The surface covered by the binder, a single-domain nanobody, lay on a DUF4847 domain-containing protein from Bacteroides, where neighbouring strands and loops presented a largely polar, partly acidic face. Both the complexes and the verdicts on binding described here came from structure prediction; nothing was measured, and whether any of these designs really binds is unknown.

The target sequence was: MTGKMNIKTIGSLLLTFVMLFTFSACNDEDDVLEIFNGKTWKLTRLTTEGSKRQFYEGLWGSEKEEETSRDRLKQDGNFVLDFNLANVNGETTGTAEAHGFQASINNARVVVDGNKRTISITGKVSGSEKDQLGRAFINGLPNVFKYEGDSNSLTLYFKDGNTTKVMGFAAQ

The starting binder was: EVQLVESGGGVVQPGGSLRLSCVASRIDFSGSRMAWYRQTPGNQRDWLATINPDGSTNYADSVKGRFTVSRDNAKNTVYLQMNSLRPEDTALYYCRDKVKSYWGQGTLVTVSS

This is the structural model for those sequences.
Amino acid sequence: MTGKMNIKTIGSLLLTFVMLFTFSACNDEDDVLEIFNGKTWKLTRLTTEGSKRQFYEGLWGSEKEEETSRDRLKQDGNFVLDFNLANVNGETTGTAEAHGFQASINNARVVVDGNKRTISITGKVSGSEKDQLGRAFINGLPNVFKYEGDSNSLTLYFKDGNTTKVMGFAAQ
Amino acid sequence: EVQLVESGGGVVQPGGSLRLSCVASRIDFSGSRMAWYRQTPGNQRDWLATINPDGSTNYADSVKGRFTVSRDNAKNTVYLQMNSLRPEDTALYYCRDKVKSYWGQGTLVTVSS
Repeated sequence: MTGKMNIKTIGSLLLTFVMLFTFSACNDEDDVLEIFNGKTWKLTRLTTEGSKRQFYEGLWGSEKEEETSRDRLKQDGNFVLDFNLANVNGETTGTAEAHGFQASINNARVVVDGNKRTISITGKVSGSEKDQLGRAFINGLPNVFKYEGDSNSLTLYFKDGNTTKVMGFAAQ
Repeated sequence: EVQLVESGGGVVQPGGSLRLSCVASRIDFSGSRMAWYRQTPGNQRDWLATINPDGSTNYADSVKGRFTVSRDNAKNTVYLQMNSLRPEDTALYYCRDKVKSYWGQGTLVTVSS
């Protein structure tokens, strides 16, 4: 808690100082950069929208496959997502890279609308992903359409057939 | 914390070659996934190449065939061999530890006649 409060306290103090004179930080696109940039997002959940489950039913075919994915998820550098966005002429665009267990997306194009809280990710998958969580993660990323989050927590909403699913992330 | 120090940048003529080095400290280098990026003024940082702990590599299309990433785990060093350089390759070059998400300070490469 102390580390999160220190980060939030620093951000809050900066906002308080600026609010009195130049609270013209009315540009939602600048807030987008603070959410997305400067950190590695580690996957924490991948489930159906509205579900309290960490992972949706049927993601794995067996308990052994699930255990294997969870062990791999614990390893640093697996199931991570990074963004490098910029505001250019009123648009928030840039790149993303992601790594599952074996497959990656190395230079995806990203467009974010901070007012509507929409996001698109367009990129090529490198490698072949045999881990079931890795497949769900890597194949889900190009289907994201909406986000929620702050500097420490990010949720991406994506279409999977007729259902909406979510990927939850924590900042590292 | 982790420190990454790039070196080997400089001025080179078109068609020339240059080898960049990035020395890492305070990391488990043999288990790291290391990458190279470049940035020109006013533009976003572009990913160029990644080398995995097992030595396998991936390249951006813009540099494939001209650039080679390699590693020497005994020296905690990742390299970027750049061949057939073009004026468009002029940039600040960064290395990155993708496991812990640390960046170096960059080394400048200028390609001009």

Numbering is sequential along each chain. In the starting model, the acidic target residues Asp82 and Glu97 faced Arg96 and Lys98 of the binder's third loop (CDR3), which formed salt bridges with them: Arg96 with both, Lys98 with Glu97. Further along CDR3, Val99 packed against target Asp76, Lys100 formed a salt bridge with the same residue, and Ser101 hydrogen-bonded to target Thr40. Arg33, in CDR1, hydrogen-bonded to target His99 and to the backbone of target Gly77. The framework contributed too: Tyr37 met target Glu97, Trp47 packed on target Asn106, and Gln44 and the backbone of Arg45 hydrogen-bonded to target Asn84. Each mutant below was built on the running best, the strongest predicted design up to that point.

The first mutant, V99L + K100R, altered the two CDR3 residues that met target Asp76, Val99 by packing and Lys100 by a salt bridge. Next to the running best, the variant was predicted to bind the target far worse, and the starting design was kept. The model settled on no reliable placement. Since arginine keeps lysine's positive charge, the added bulk of one or both side chains may have been the difficulty.

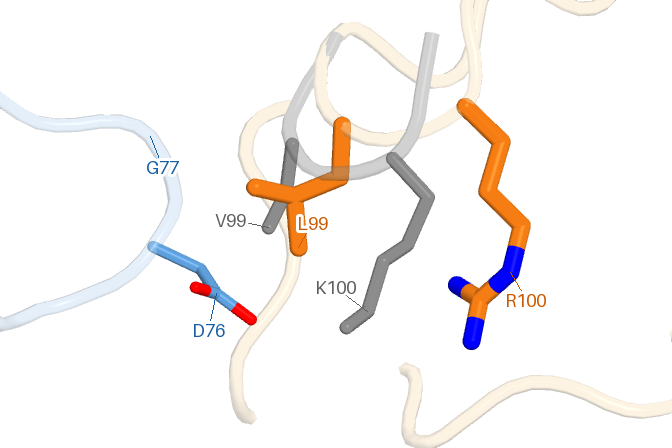
Close-up of V99L + K100R near target Asp76 and Gly77, with the old side chains gray, the new ones orange and the target's residues blue. Here and below, any dashes link polar atoms that lie close in one sampled model; the description keeps to bonds found in a majority of the models.

The next mutant was G31V + N52F, in CDR1 and CDR2. Neither Gly31 nor Asn52 had held a lasting contact with the target. Were the binder to take on G31V + N52F, the predicted result would be a large loss of binding, so neither substitution was kept. No dependable pose emerged. The earlier contacts do not explain this, though two larger, nonpolar side chains may have suited a polar surroundings poorly.

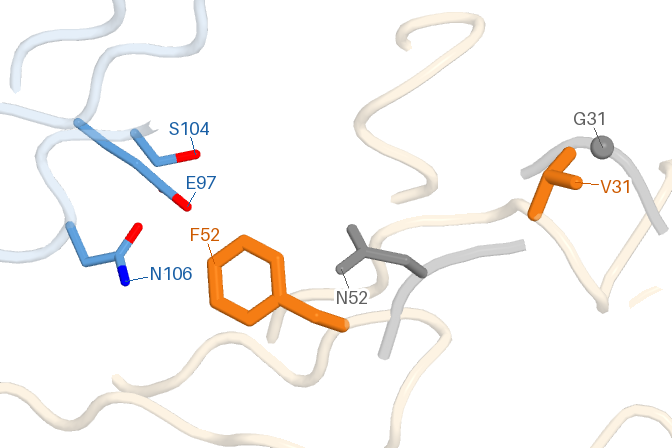
Close-up of G31V + N52F, with target Glu97, Ser104 and Asn106.

K100N + S101Y returned to CDR3, where Lys100 paired with target Asp76 and Ser101 hydrogen-bonded to target Thr40. The variant's predicted affinity for the target decreased sharply, and the running best stood. The complex could not be placed with confidence. Asparagine carries no charge with which to answer Asp76, and tyrosine is much larger than serine; either change may have contributed.

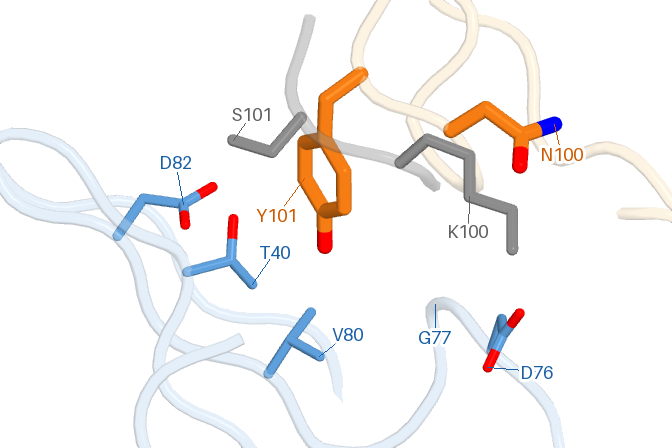
Close-up of K100N + S101Y, with target Thr40, Asp76, Gly77, Val80 and Asp82.

N52F + D54R + V99T combined two CDR2 substitutions with one in CDR3. Asn52 and Asp54 had no steady partner on the target, whereas Val99 packed on target Asp76. The triple mutation was predicted to compromise affinity for the target severely, and it was set aside. With no trustworthy pose, the contacts could not show which substitution was responsible.

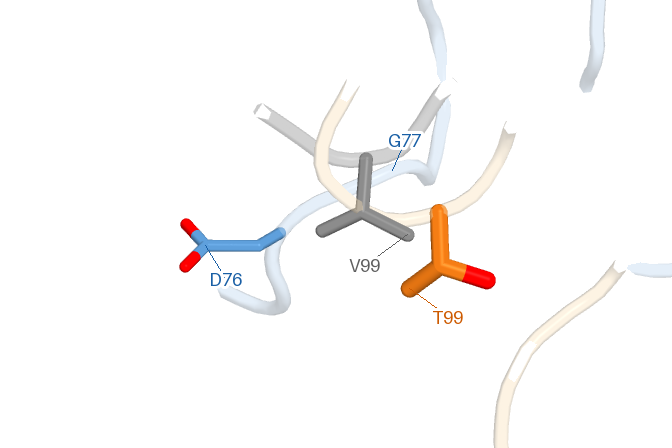
Close-up of V99T, with target Asp76 and Gly77.

In R33L + V99L + S101G, three contacting residues changed together: Arg33, bonded to target His99 and the Gly77 backbone; Val99, packed on target Asp76; and Ser101, bonded to target Thr40. Next to the running best, this variant was predicted to bind far worse, and the running best was unchanged. Its placement was unreliable. Leucine and glycine have no side-chain groups able to replace the hydrogen bonds of Arg33 and Ser101, a likely part of the loss.

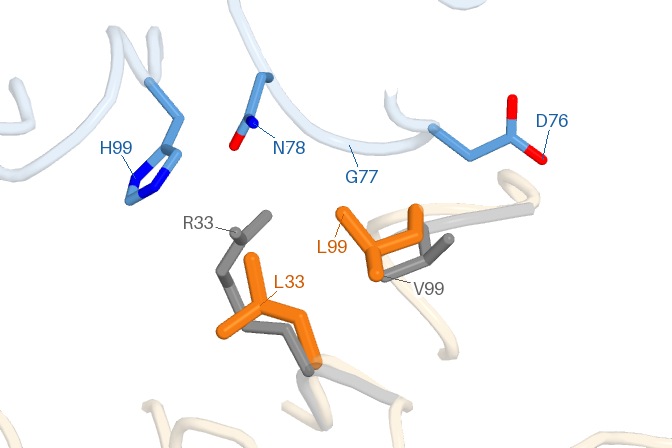
Close-up of R33L + V99L, laid onto the earlier design's pose, with target Asp76, Gly77, Asn78 and His99.

N58A + R96Y paired a CDR2 residue that only grazed target Asn106 and Ser126 with the CDR3 arginine that bridged target Asp82 and Glu97. Were the binder to take on this pair, a large loss of binding would be expected; neither substitution was carried forward. The model found no firm pose. Tyrosine is uncharged, so it could not have replaced arginine's salt bridges to two acids.

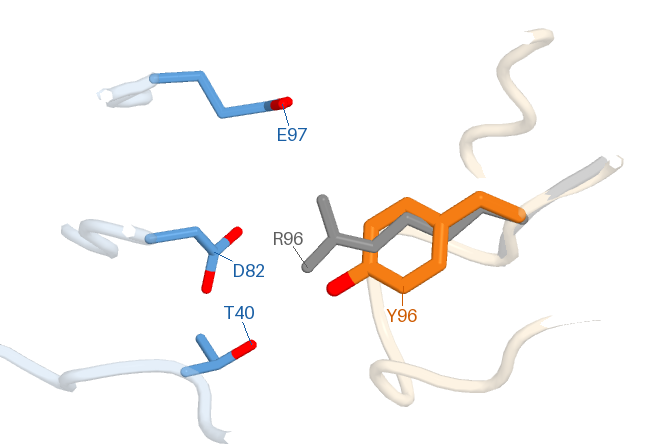
Close-up of R96Y, laid onto the earlier design's pose, with target Thr40, Asp82 and Glu97.

T50V + V99T followed. Thr50, in CDR2, lightly touched target Asn106, and Val99 packed on target Asp76. The variant's predicted affinity for the target increased, and both substitutions entered the running best. Val50 still only brushed Asn106, while Thr99 kept its packing and its backbone hydrogen-bonded with that of target Gly77. Trp47 now also reached target Asn107, and Lys100 packed on Asp76, although Arg33 lost its bond to His99. Threonine is close to valine in size, which may be why the packing survived; the two substitutions' effects cannot be separated.

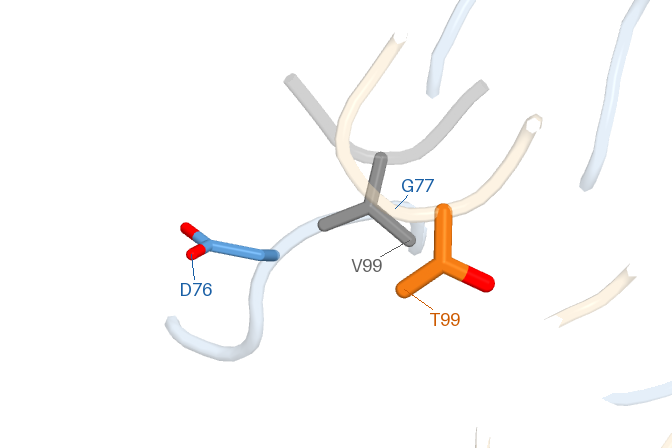
Close-up of V99T, with target Asp76 and Gly77.

G31S + S32N + N52F changed three loop residues, none of which had a steady contact with the target. The mutation was predicted to compromise affinity severely, and the running best remained in place. No credible pose was obtained. Phenylalanine's bulk at position 52 is a possible cause, but the lost contacts offer no direct explanation.

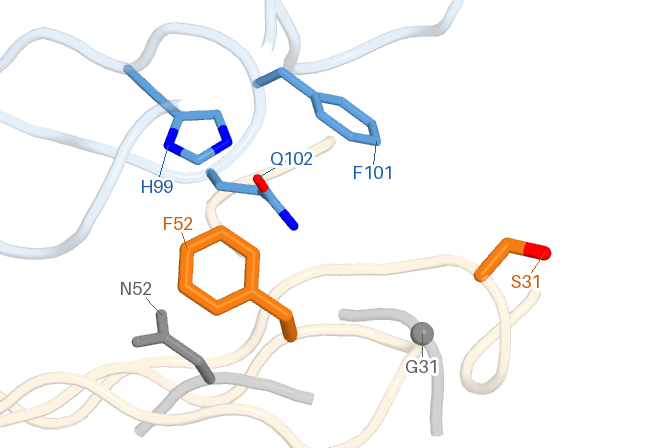
Close-up of G31S + N52F, with target His99, Phe101 and Gln102.

V50I + R96S + K98M touched CDR2 lightly and CDR3 heavily: Val50 brushed target Asn106, Arg96 bridged Asp82 and Glu97, and Lys98 bridged Glu97. Next to the running best, the variant was predicted to bind far worse, and it was dropped. Its pose was not dependable. Serine and methionine are both uncharged, so the target's acids probably lost their partners.

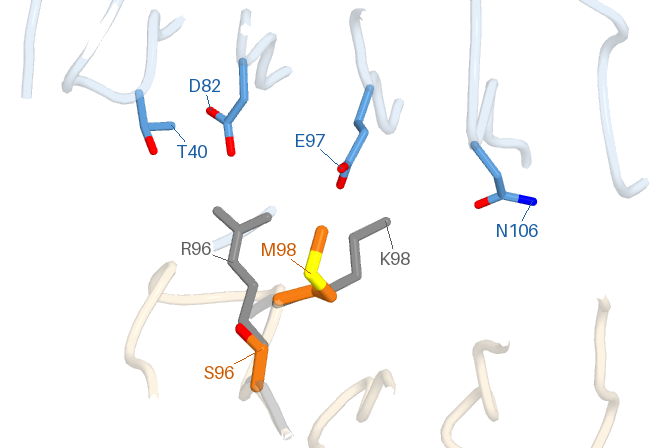
Close-up of R96S + K98M, laid onto the earlier design's pose, with target Thr40, Asp82, Glu97 and Asn106.

R33F + N58E + T99V replaced Arg33, which packed on target His99; Asn58, by then hydrogen-bonded to target Ser126; and Thr99, which packed on Asp76 and shared a backbone bond with Gly77. Were the binder to take on these substitutions, the predicted result would be a loss of binding, though not a drastic one, and none was kept. Phe33 packed across target His99 and residues 101 to 104, Glu58 formed a salt bridge with target Lys124, and Val99 stayed on Asp76. The binder had shifted, however, and Tyr37 and Gln44 lost contacts with target Glu97 and Asn84. The new contacts perhaps did not repay those losses.

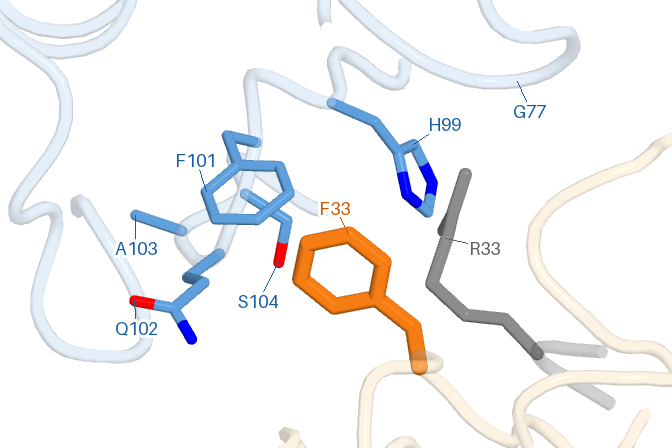
Close-up of R33F, with target Gly77, His99, Phe101, Gln102, Ala103 and Ser104.

N58S + K98N + K100H altered the Asn58 bond to target Ser126, the Lys98 salt bridge to Glu97, and Lys100, which both packed on and bridged Asp76. The variant's predicted affinity decreased sharply, leaving the running best as it was. The pose was unresolved. Asparagine could not supply the positive charge that Lys98 had offered Glu97, which probably mattered.

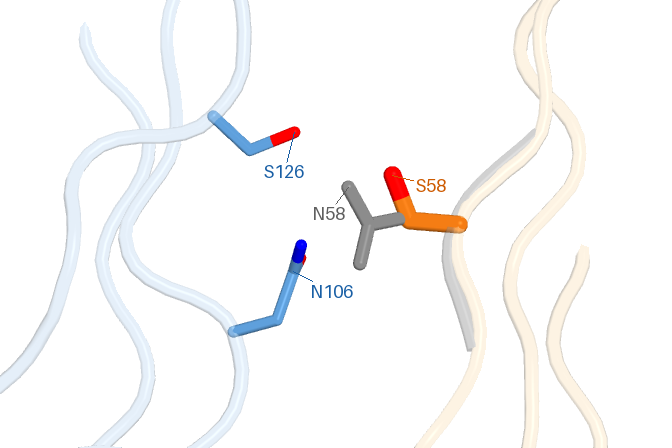
Close-up of N58S, laid onto the earlier design's pose, with target Asn106 and Ser126.

R96N + K98V + T99E rewrote the centre of CDR3, where Arg96 and Lys98 bridged target Asp82 and Glu97 and Thr99 packed on Asp76. The mutation was predicted to compromise affinity severely, and all three substitutions were discarded. No convincing pose resulted. Two positive charges had gone and a negative one had arrived beside an acidic surface, a combination likely to be unfavourable.

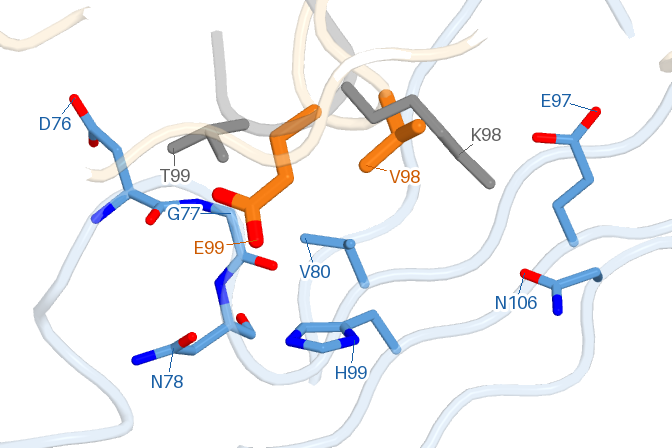
Close-up of K98V + T99E, laid onto the earlier design's pose, with target Asp76, Gly77, Asn78, Val80, Glu97, His99 and Asn106.

V50Q + N58D + K100G changed Val50, which grazed target Asn106; Asn58, bonded to Ser126; and Lys100, paired with Asp76. Next to the running best, the variant was predicted to bind better, and all three substitutions were carried forward. Gln50 lightly touched target Ser104 as well as Asn106, and Asp58 hydrogen-bonded to both Asn106 and Ser126. Gly100 touched nothing steadily, so the gain came despite a lost salt bridge. The polar CDR2 side chains may have suited this polar patch, but no variant isolated them.

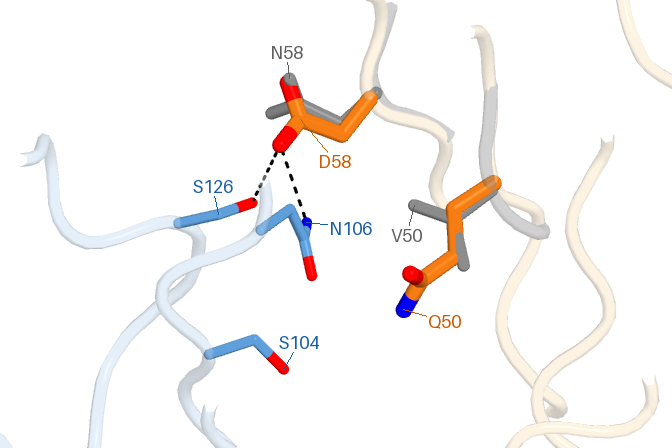
Close-up of V50Q + N58D, with target Ser104, Asn106 and Ser126.

Q50T + D58N + K98L restored the starting residues at positions 50 and 58 and also replaced Lys98, which bridged target Glu97 and hydrogen-bonded to Asn106. Were the binder to take on these substitutions, a large loss of binding would be predicted; the running best was retained. The model reached no stable answer. Because Thr50 and Asn58 had been tolerated in the starting design, the loss of lysine's charge seems the likelier cause.

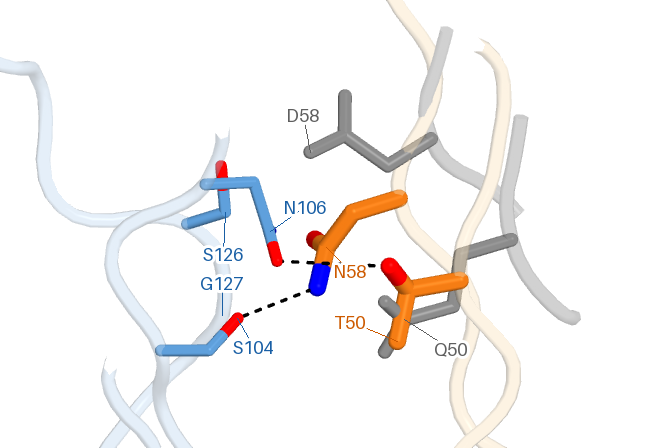
Close-up of Q50T + D58N, with target Ser104, Asn106, Ser126 and Gly127.

R33H + D58L + T99Q affected Arg33, which bonded to the Gly77 backbone and packed on target His99; Asp58, bonded to Asn106 and Ser126; and Thr99, whose backbone bonded to that of Gly77. The variant's predicted affinity fell steeply, and nothing was carried forward. Its pose was too uncertain to read. Leucine's nonpolar side chain could not have kept Asp58's hydrogen bonds, one plausible source of the loss.

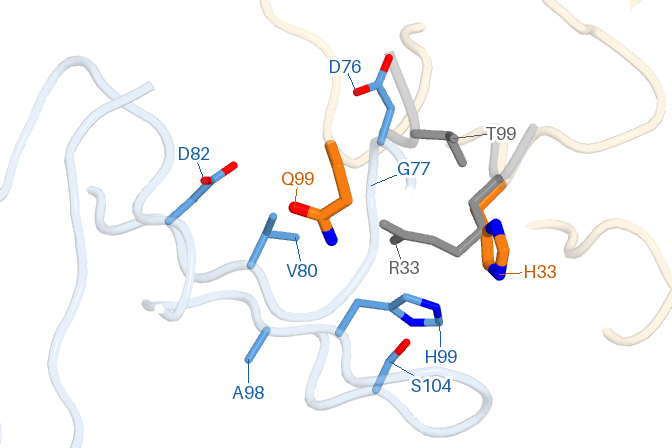
Close-up of R33H + T99Q, laid onto the earlier design's pose, with target Asp76, Gly77, Val80, Asp82, Ala98, His99 and Ser104.

G31S + S56I + T99V involved two residues without steady contacts, Gly31 and Ser56, together with Thr99 and its backbone bond to target Gly77. The mutation was predicted to boost affinity for the target, and all three substitutions joined the running best. Ser31 remained free of the target, Ile56 brushed Ser126, and Val99 packed on Asp76. Arg33 regained its hydrogen bond to His99 and Trp47 packed on Glu97, while Gln44 lost its bond to the Asn84 backbone. These modest changes only partly account for the gain.

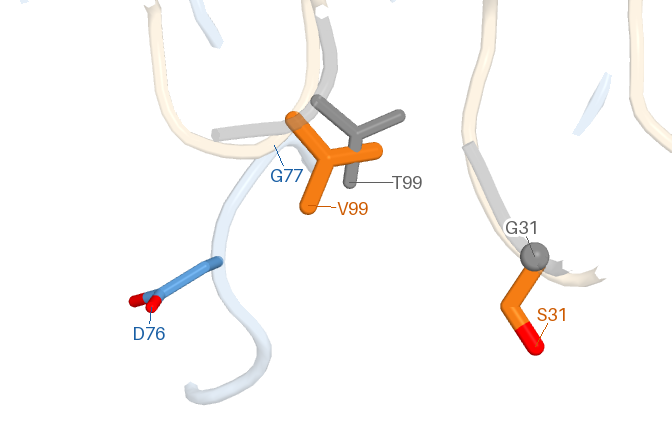
Close-up of G31S + T99V, with target Asp76 and Gly77.

N52L + V99K replaced Asn52, which grazed target Gln102, and Val99, which packed on Asp76. Next to the running best, the variant was predicted to bind far worse, and it was rejected. No reliable pose was found. Lysine's charge should not in itself have clashed with Asp76, so its greater length, or leucine's lack of polarity, may have been at fault.

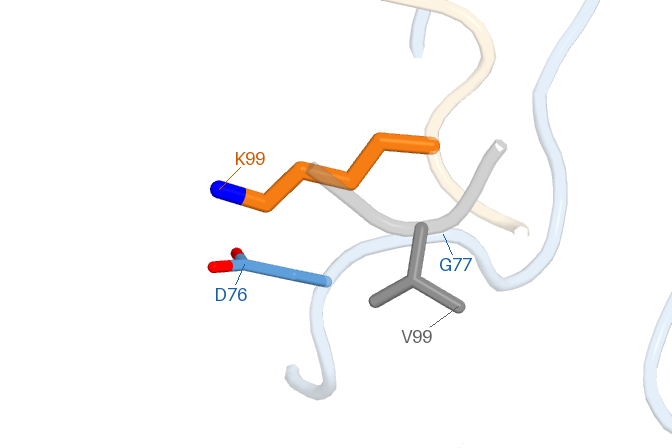
Close-up of V99K, with target Asp76 and Gly77.

N52K + S101R placed two long basic residues where Asn52 grazed target Gln102 and Ser101 grazed Thr40. Were the binder to take on both, a loss of binding would be expected, plain rather than severe, and neither was kept. Lys52 hydrogen-bonded to Ser104 and the Gln102 backbone, while Arg101 packed on Thr40 and bonded to target Gln172. Arg96, however, lost its salt bridge with Glu97, which may have outweighed these additions.

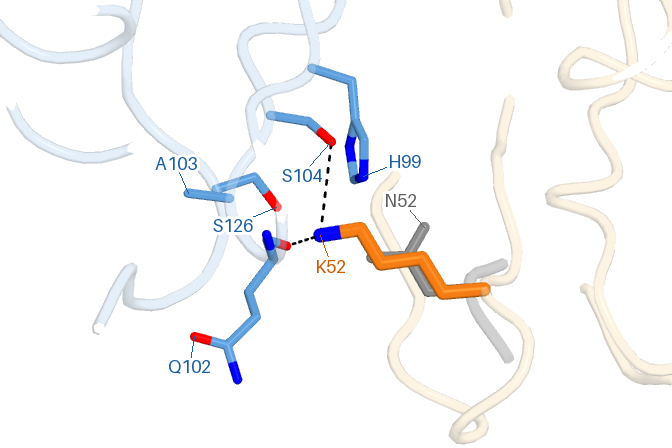
Close-up of N52K, with target His99, Gln102, Ala103, Ser104 and Ser126.

The overall best was therefore the design that arose from G31S + S56I + T99V. It differed from the starting binder by G31S, T50Q, S56I, N58D and K100G, with valine restored at position 99, and was predicted to bind far better than the start.

The final sequence was: EVQLVESGGGVVQPGGSLRLSCVASRIDFSSSRMAWYRQTPGNQRDWLAQINPDGITDYADSVKGRFTVSRDNAKNTVYLQMNSLRPEDTALYYCRDKVGSYWGQGTLVTVSS

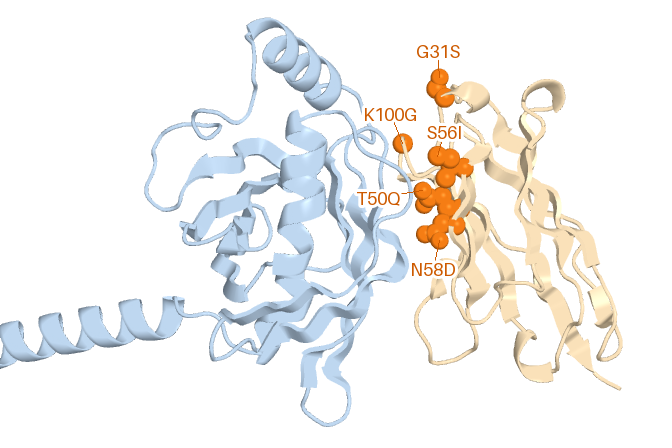
The whole final complex, with the target pale blue, the binder pale orange and the side chains that differ from the start shown as orange spheres.

Taken together, the predictions favored a binder that met this target's acids with positive charge. Arg96 faced Asp82 and Glu97, and Lys98 faced Glu97; every uncharged replacement tried at either position accompanied a large predicted loss, though always alongside other substitutions. Arg33 also appeared worth keeping for His99 and the Gly77 backbone, since leucine, phenylalanine and histidine all came with losses. At position 99, a small side chain was favored: valine and threonine each appeared in improved designs, whereas leucine, lysine, glutamine and glutamate did not. Position 100 did not need its lysine once the other changes were present, as glycine was accepted there. Ser101 was best left alone on this evidence.

In CDR2, aspartate at position 58 suited Asn106 and Ser126, and glutamine was accepted at position 50, but their separate contributions remain unknown. Asn52 was best retained, for phenylalanine, leucine and lysine all came with poorer predictions. The framework residues Tyr37, Gln44, Arg45 and Trp47 were never varied; their contacts with Glu97, Asn84 and the Asn106 region argue for preserving them. Lys64 lay close to target Lys124, a pairing of like charges that remained an untested weakness. Above all, the predictions advised against stripping positive charge from the centre of CDR3 or placing bulky side chains at positions 52 and 99.